Student: The target is the RNA-binding protein Hfq: MKASYNIQDHFLNQLRKEMVPTTVFLVSGFQIRGVIKSFDNFTVIVESEGRQQLIYKHAISTFSPARNVTLYEPDAVEVTEG

The starting antibody Fv, with heavy (HC) and light (LC) chains each numbered sequentially, is: VH: EVQLQESGAELMKPGASVKISCKATGYTYTNVFNEWIKQRPGHSLEWIGEIFLNKGYTYYNEKVKGKVTFTADASSNTAYMQLSSLTSEDSAVYYCARKYQGKLYWGQGTTLTVSS VL: DIELTQSPATLSVTPGDSVSLSCRASQSVLINLHWYQQKSHESPRLLIKYANRLESGIPSRFSGSGSGTDFTLSINSVETEDFGVYFCQQTNNFPITFGGGTKLDIK

This is the structural model for those sequences.
Amino acid sequence: MKASYNIQDHFLNQLRKEMVPTTVFLVSGFQIRGVIKSFDNFTVIVESEGRQQLIYKHAISTFSPARNVTLYEPDAVEVTEG
Amino acid sequence: EVQLQESGAELMKPGASVKISCKATGYTYTNVFNEWIKQRPGHSLEWIGEIFLNKGYTYYNEKVKGKVTFTADASSNTAYMQLSSLTSEDSAVYYCARKYQGKLYWGQGTTLTVSS
Amino acid sequence: DIELTQSPATLSVTPGDSVSLSCRASQSVLINLHWYQQKSHESPRLLIKYANRLESGIPSRFSGSGSGTDFTLSINSVETEDFGVYFCQQTNNFPITFGGGTKLDIK
């Protein structure tokens, strides 16, 4: 049985692990700049300005990191668009 | 009380280098951006760039590449900006600014005068 | 770079007047437009964030409106402590940029 690869989870996990400052663009036009603390299928927790916010993923347009992160694809896993 | 304290005014000769500091007191949070802003007399504000204190990540305005270098000491909550090869165009007030808990704090400004 | 054009450059008013200051962006900055006040020999002071959100501690006579490319700062019943220079700032795109300022003078 083949496990699906999730580019979103991989990207968010790299941002979290490296503590890369990231601008979270909301669909409303607001921006939240901070570090990704945790996430699940529906939410992202961002620490910004000394406070944590839980943001529902459907409210997010773009994650824009302050620096590029290294993305490594897992062996034997194909990327599937959901 | 959160405060940003910048280093004192500087009188410098052309070609020299100077290092301006910005220390925060009243909190110990280091997952913070320190912004640097320049203002020449009678001119608007010009964004120089920023440094993320904890990791030292920097982002510079392209217009100042090669002129400025940002560093930080997270343990003392202090950001530094070094300006090199000074000219009269570098004469300005230099501000630092940071956001914490929904508020924007400014340093008092460092006046740099570059004169023969 | 996103240019911010402020008008008028100077505005002379009597205390008690209401005024509006304009800031126009060269391309959309959505709501990522902020307003600052700067008095002589002082650091800038944030008044309005995200086009229309009043910063804590700022008098309610200040208000902001607009989105995209056209923004307005309004001061209802100007007081003597309001004289100074007003800047807009965009944070939608790097580099962060400021407008040229509007000087609010007495009389």
């Amino acid at each position: 049985m083949k496990a699906s690869y999730n580019i979103q989870d991989h990207f968010l996990n790299q941002l979290r692990k490296e503590m890369v400052p990231t601008t979270v663009f909301l669909v409303s036009g607001f921006q939240i700049r901070g570090v990704i603390k945790s996430f699940d299928n529906f939410t992202v927790i961002v620490e910004s300005e000394g406070r944590q916010q839980l943001i529902y993923k459907h409210a997010i347009s773009t994650f824009s990191p302050a620096r590029n992160v290294t993305l490594y694809e897992p062996d034997a896993v194909e990327v599937t668009e959901g | 009380e959160v405060q940003l304290q910048e280093s004192g005014a500087e009188l410098m000769k052309p070609g020299a280098s100077v290092k301006i500091s910005c220390k925060a007191t009243g909190y110990t949070y280091t997952n913070v951006f320190n912004e640097w802003i320049k203002q020449r007399p009678g001119h608007s504000l010009e964004w120089i760039g920023e440094i993320f204190l904890n990791k030292g990540y920097t982002y510079y305005n392209e217009k100042v590449k090669g002129k400025v270098t940002f560093t930080a000491d997270a343990s003392s909550n202090t950001a530094y900006m070094q300006l090199s090869s000074l000219t009269s165009e570098d004469s300005a007030v230099y501000y630092c600014a940071r956001k914490y808990q929904g508020k924007l704090y400014w340093g008092q400004g460092t006046t740099l005068t570059v004169s023969s | 770079d996103i240019e911010l054009t402020q008008s008028p450059a100077t505005l002379s008013v009597t205390p008690g007047d209401s005024v509006s200051l304009s800031c126009r962006a060269s391309q959309s900055v959505l709501i990522n437009l902020h307003w600052y006040q700067q008095k002589s020999h002082e650091s800038p002071r944030l008044l309005i964030k995200y086009a229309n959100r009043l910063e804590s501690g700022i008098p309610s006579r200040f208000s902001g409106s607009g989105s995209g490319t056209d923004f307005t700062l309004s001061i209802n019943s100007v007081e003597t402590e309001d004289f100074g220079v007003y800047f807009c700032q965009q944070t939608n795109n790097f580099p962060i940029t400021f407008g040229g300022g509007t000087k609010l003078d007495i009389k």

Tutor: All structures and outcomes here are predicted by a model, and none has been checked by experiment.

Student: My colleague expects LC Tyr50Val with LC Phe94Tyr to weaken binding. Is that so?

Tutor: No, predicted binding is comparable. LC Val50 nearly loses the tyrosine's packing on Hfq Phe30, while LC Tyr94 hydrogen-bonds to Hfq Arg33 where phenylalanine packed. A loss and a gain may cancel, or both may be minor. We keep the starting design.

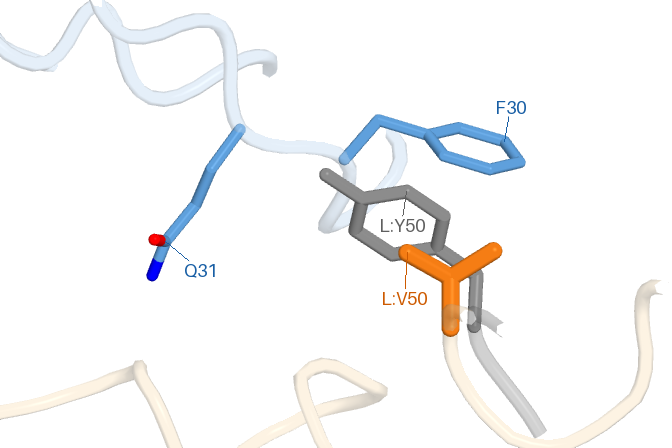
LC Tyr50Val beside Hfq Phe30 and Gln31, with the old side chain gray, the new one orange and target residues blue. The close-ups each come from a single predicted structure, whose polar contacts are dashed; the text follows the consensus of the predictions, so the two can differ.

Student: Verdict on HC Tyr29His?

Tutor: Neutral in the predictions, so it is not kept. Histidine, another polar ring, preserves the hydrogen bond to Hfq Glu47 and the packing on Glu47 and Gly50.

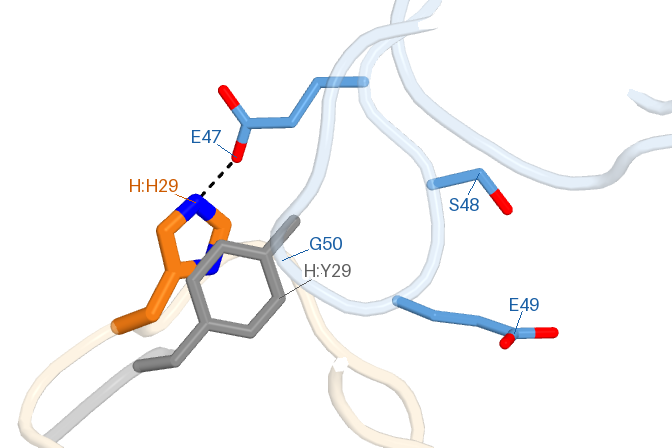
HC Tyr29His with Hfq Glu47 through Gly50.

Student: What consequence does HC Val32Ile have?

Tutor: Essentially none for predicted binding. Neither residue makes lasting contact with Hfq, so the extra carbon presumably has nothing to offer the interface. Valine stays.

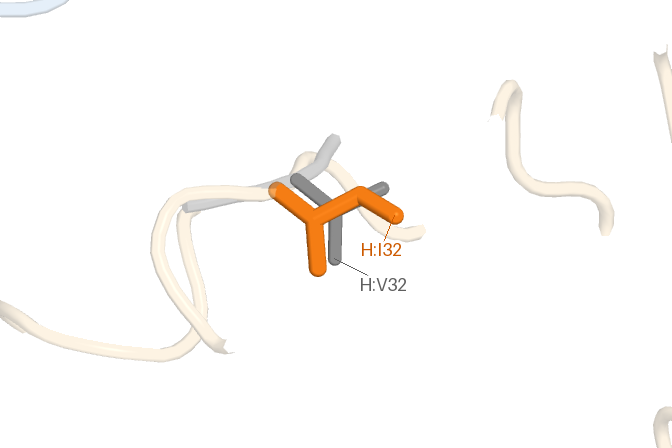
HC Val32Ile, with no Hfq residue close enough to draw.

Student: Does HC Tyr57Lys with LC Leu30Arg do anything at all?

Tutor: Yes, it weakens predicted binding and is dropped. HC Lys57 keeps the hydrogen bond to Hfq's Glu18 backbone and the packing on Pro21, but replaces packing on Arg67 with a nearby positive charge. LC Arg30 lies against Hfq Phe25, whereas leucine grazed Gly29, and a hydrogen bond to Hfq Gln31 passes from LC Asn92 to LC Asn32. Charge repulsion is a plausible cause, though neither mutation is tried alone.

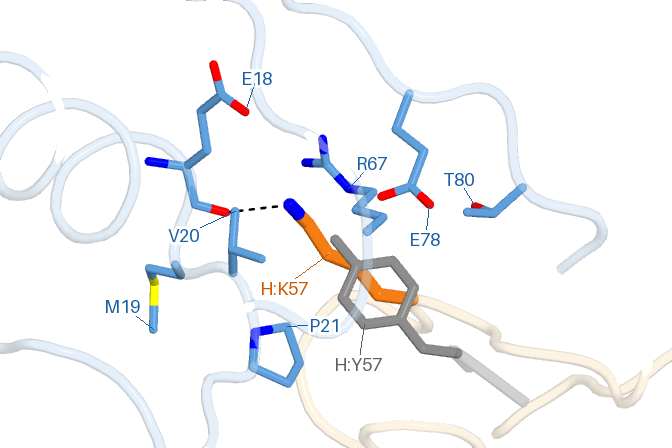
HC Tyr57Lys near Hfq Glu18, Pro21 and Arg67.

Student: After HC Phe52Ser, does predicted binding go down?

Tutor: Yes, sharply. The phenylalanine rests on Hfq Pro21 and Val35, and with serine the model cannot place the binder reliably. A small polar side chain probably cannot cover that hydrophobic patch, so phenylalanine stays.

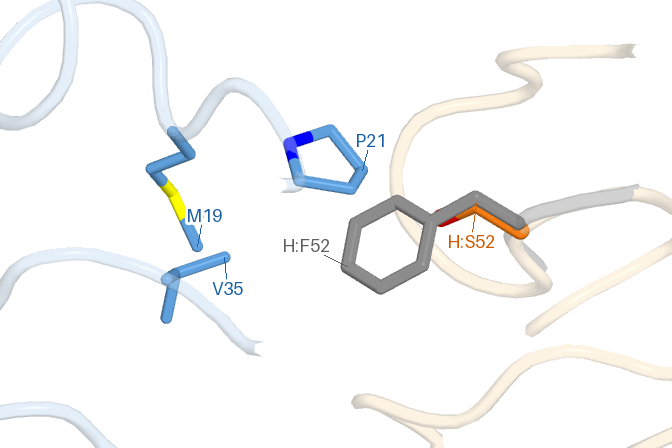
HC Phe52Ser, laid onto the earlier design's pose, with Hfq Met19, Pro21 and Val35.

Student: My colleague expects poorer binding from HC Tyr57Ile. Do you agree?

Tutor: No, it is predicted to bind more strongly and becomes the best design so far. Isoleucine gives up the hydrogen bond to Hfq's Glu18 backbone but still packs against Pro21 and Arg67, while HC Gln101 gains a hydrogen bond to Hfq's Gly50 backbone. A compact nonpolar fit may matter more here than the tyrosine's hydroxyl.

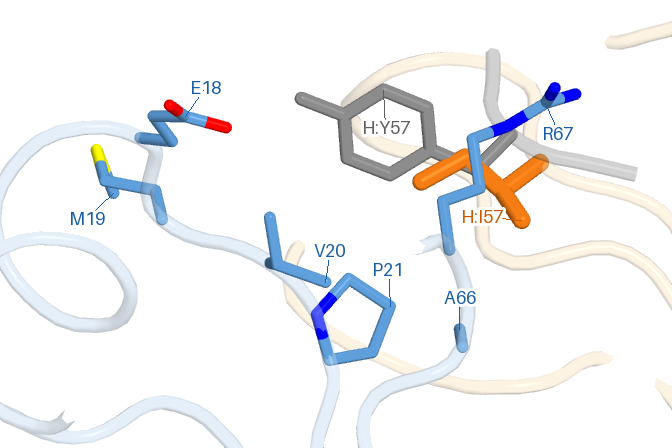
HC Tyr57Ile with Hfq Glu18, Pro21 and Arg67.

Student: Your verdict on HC Leu104Ser with LC Ile31Pro?

Tutor: Beneficial, by prediction, and both are carried forward. HC residue 104 has no stable contact with Hfq in either form, and LC Pro31 sits against Hfq Gly29 and Phe30 as isoleucine did. HC Gly102 even loses its backbone hydrogen bond to Hfq Glu49, so the contacts do not explain the gain. Proline might stiffen its loop, but either mutation could be responsible.

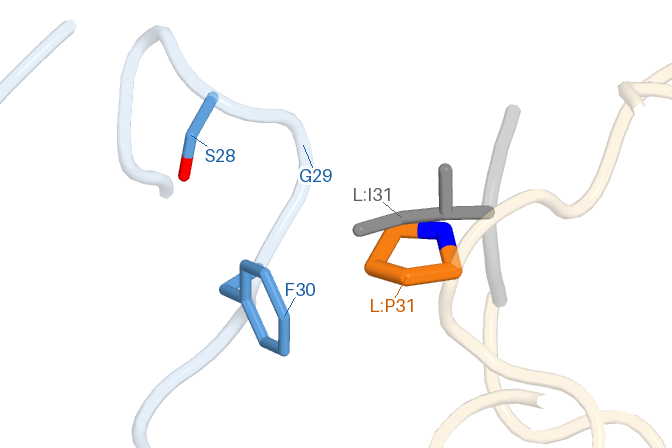
LC Ile31Pro beside Hfq Ser28, Gly29 and Phe30.

Student: What follows from HC Phe33Val with LC Pro31Phe?

Tutor: Predicted binding becomes much weaker, and both are discarded. Beforehand, HC Phe33 lies against Hfq Pro21 and Arg33, and LC Pro31 against Hfq Gly29 and Phe30. Afterwards, no dependable arrangement emerges. One side chain shrinks and the other grows, and this trial cannot separate their effects.

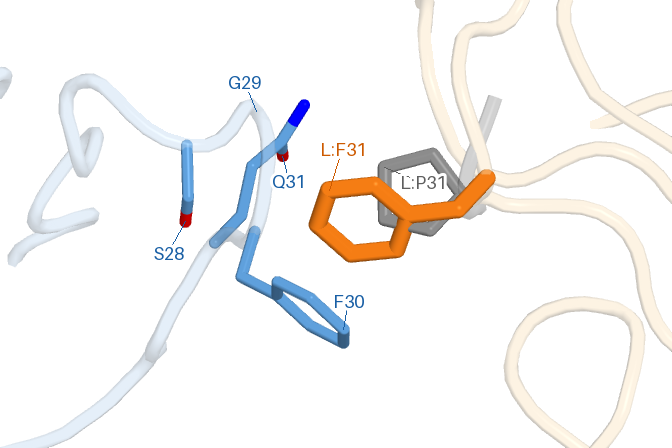
LC Pro31Phe, laid onto the earlier design's pose, with Hfq Ser28 through Gln31.

Student: Does HC Phe33Val do anything by itself?

Tutor: Yes, it greatly weakens predicted binding and is rejected. The binder's placement is again uncertain, probably because valine is too short to span Hfq Pro21 and Arg33 as the ring does. This mutation suffices for a large loss, leaving the effect of LC Pro31Phe unknown.

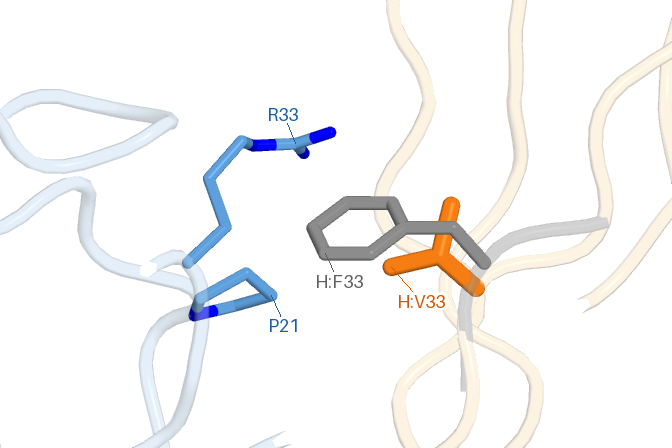
HC Phe33Val with Hfq Pro21 and Arg33.

Student: With HC Lys99Tyr and LC Asn92Leu, does predicted binding fall?

Tutor: Yes, a long way, so neither is kept. HC Tyr99 still packs against Hfq Glu49, and LC Leu92 retains the backbone hydrogen bond to Hfq Gln31. Elsewhere, HC Phe52 leaves Hfq Val35 and LC Phe94 leaves Hfq Arg33, although HC Glu35 gains a salt bridge to that arginine and HC Ile57 reaches Hfq Ala66. The lost packing, or removing a positive charge near Glu49, could be the cause, but neither mutation can be singled out.

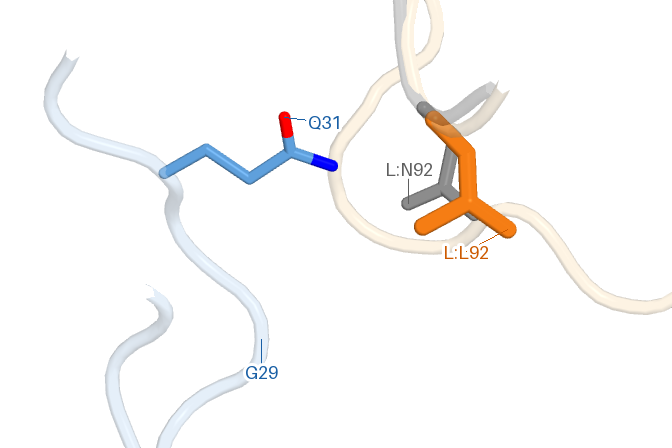
LC Asn92Leu near Hfq Gly29 and Gln31.

Student: Is HC Tyr29Phe with HC Ile57Tyr predicted to bind more poorly, as my colleague thinks?

Tutor: Yes, the prediction agrees, and the pair is dropped. HC Phe29 still packs against Hfq Glu47 and Gly50 but lacks the hydroxyl that bonded to Glu47. HC Tyr57 keeps contact with Hfq Arg67 and loses Pro21. Either loss may contribute.

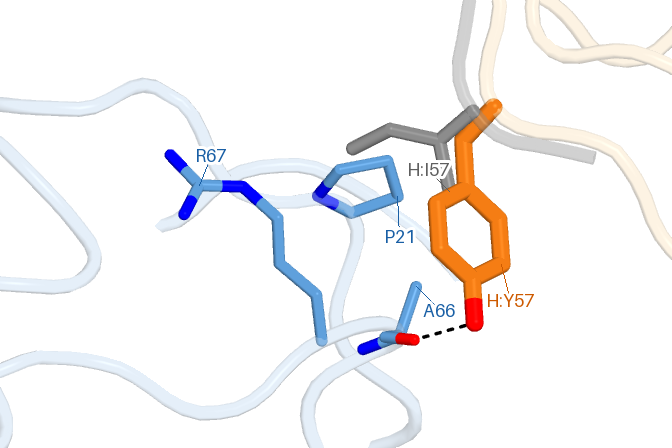
HC Ile57Tyr with Hfq Pro21, Ala66 and Arg67.

Student: Verdict on HC Tyr29His with LC Phe94Lys?

Tutor: Beneficial in the model, making this the best design so far. The direct contacts do not explain it: HC His29 retains Hfq Gly50 but loses Glu47, and LC Lys94 swaps packing on Hfq Arg33 for a like charge beside it. The gain may come from neighbours settling differently. HC Asn31 now packs against Hfq Glu47, HC Tyr100 reaches Hfq Glu49, and HC Gly102 regains its backbone hydrogen bond to that glutamate, though HC Gln101 loses its bond to Hfq Gly50. Histidine alone was neutral earlier, but in a different design, so the credit stays with the pair.

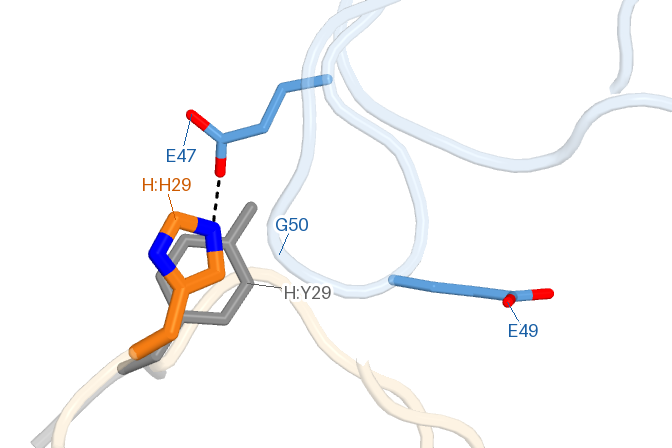
HC Tyr29His with Hfq Glu47, Glu49 and Gly50.

Student: What effect does HC Tyr100Ile have?

Tutor: Predicted binding is about the same, so tyrosine stays. Its packing on Hfq Glu49 and Gly50 dwindles to a light touch on Glu49. New contacts may compensate: HC His29 hydrogen-bonds to Hfq's Gly50 backbone, HC Val32 meets Hfq Glu49, and HC Glu35 forms a salt bridge with Hfq Arg33.

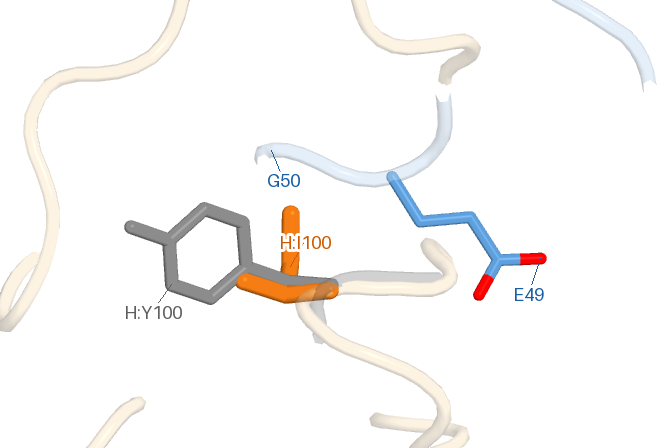
HC Tyr100Ile beside Hfq Glu49 and Gly50.

Student: Does HC Ile57Tyr with LC Pro31Leu make any difference?

Tutor: Yes, computed binding weakens, and neither is retained. HC Tyr57 keeps Hfq Pro21 and Arg67, adding Val20 and a hydrogen bond to the Glu18 backbone. LC Leu31 holds Hfq Phe30 but cedes Gly29 to LC Leu30, and LC Asn92 gains a hydrogen bond to Hfq Gln31. These richer contacts do not account for the decline.

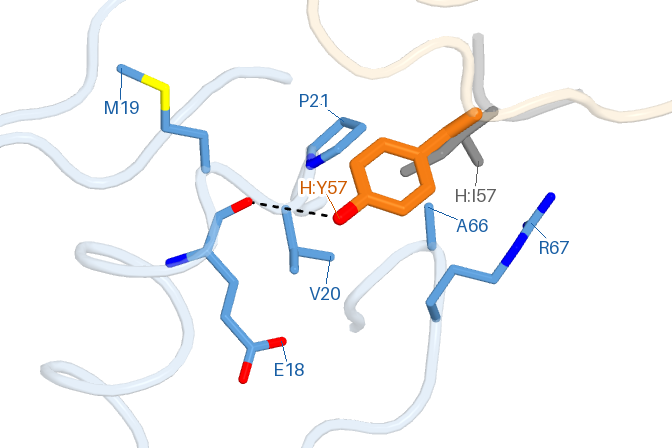
HC Ile57Tyr with Hfq Glu18, Val20, Pro21 and Arg67.

Student: After HC Asn54Lys and HC Tyr100Glu, is binding expected to drop?

Tutor: No, it is expected to stay level, and the pair is not adopted. HC Lys54 packs against Hfq Met19, which asparagine only brushed, while HC Glu100 largely gives up the tyrosine's contact with Hfq Glu49 and Gly50. HC Gln101 regains its hydrogen bond to Hfq's Gly50 backbone. These shifts may offset one another.

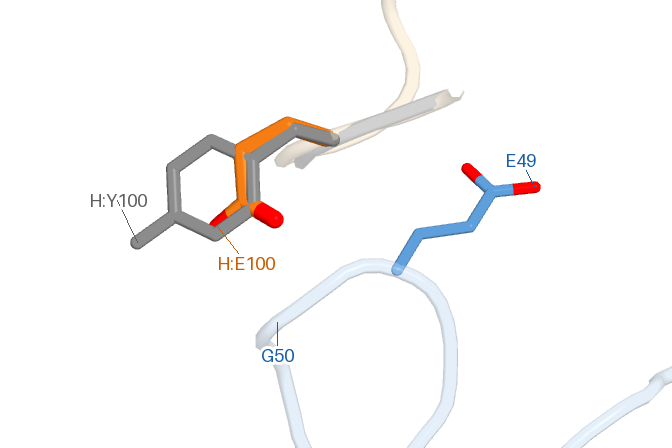
HC Tyr100Glu beside Hfq Glu49 and Gly50.

Student: My colleague predicts poorer binding for HC Ile57Leu with LC Asn92Phe. What is your view?

Tutor: The model also predicts poorer binding, so both are dropped. HC Leu57 still packs against Hfq Pro21 and Arg67, and LC Phe92 keeps the backbone hydrogen bond to Hfq Gln31. The contacts offer no explanation, though leucine's different branching or phenylalanine's bulk might fit less well.

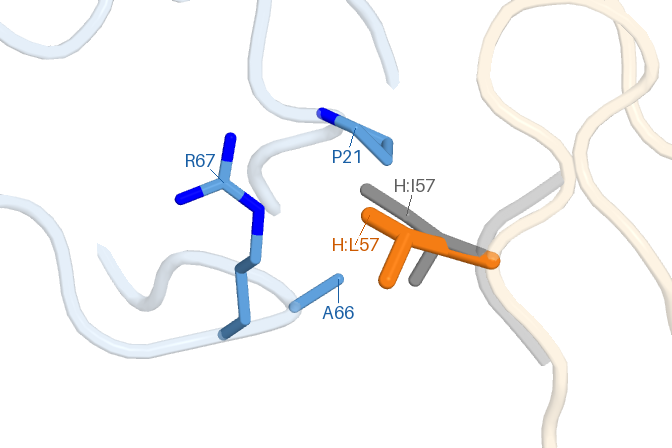
HC Ile57Leu with Hfq Pro21, Ala66 and Arg67.

Student: Verdict on HC Asn31Leu with LC Leu30Thr?

Tutor: Neutral as modelled, and not kept. HC Leu31 retains Hfq Val35 but exchanges packing and a hydrogen bond at Glu47 for packing on Met19. LC Thr30 skims Hfq Gly29, where leucine had no lasting contact, and HC Gly102 loses its bond to Hfq Glu49. Hydrophobic contact may be making up for polar losses.

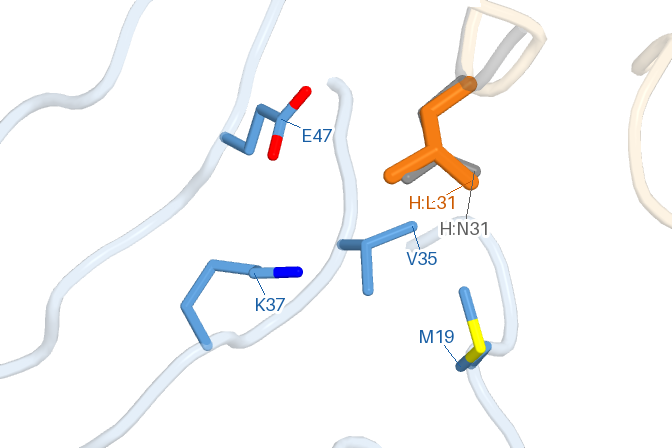
HC Asn31Leu with Hfq Met19, Val35, Lys37 and Glu47.

Student: Which design is best overall?

Tutor: The one carrying HC Tyr29His, Tyr57Ile and Leu104Ser with LC Ile31Pro and Phe94Lys. It has a confidently modelled interface and is predicted to bind far better than the start: VH: EVQLQESGAELMKPGASVKISCKATGYTHTNVFNEWIKQRPGHSLEWIGEIFLNKGITYYNEKVKGKVTFTADASSNTAYMQLSSLTSEDSAVYYCARKYQGKSYWGQGTTLTVSS VL: DIELTQSPATLSVTPGDSVSLSCRASQSVLPNLHWYQQKSHESPRLLIKYANRLESGIPSRFSGSGSGTDFTLSINSVETEDFGVYFCQQTNNKPITFGGGTKLDIK

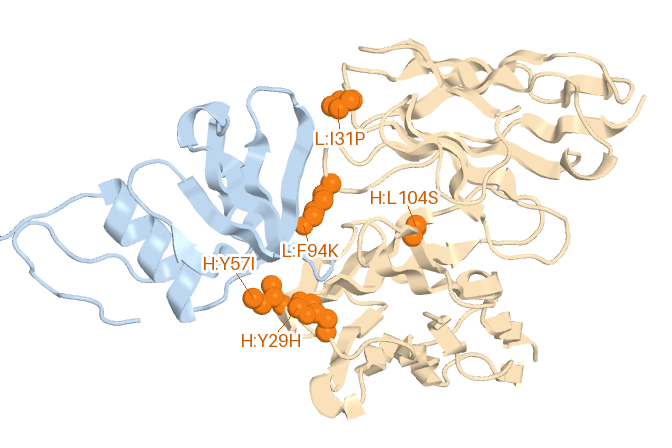
The final complex, with Hfq pale blue, the binder pale orange and side chains that differ from the start as orange spheres.

Student: What does Hfq want from a binder?

Tutor: The predictions favor a hydrophobic cluster around Hfq Pro21, with the rings of HC Phe33 and Phe52 extending to Hfq Arg33 and Val35, and isoleucine at HC 57 reaching Hfq Arg67. Around it, HC Glu50 pairs with Hfq Arg33, and HC residues 99 to 102 hold Hfq Glu49 through packing and backbone hydrogen bonds. LC Pro31, Tyr50 and Arg53 surround Hfq Phe30, while LC Asn32 and Asn92 hydrogen-bond to Hfq Gly29 and Gln31. Some of these contacts are never varied, so their importance is inferred. HC 32 and 100 tolerate the replacements tried.

Above all, the predictions favor avoiding small side chains at HC 33 and 52. On weaker evidence from paired mutations, they also discourage a positive charge at HC 57 and bulky, uncharged replacements for HC Lys99 and LC Asn92.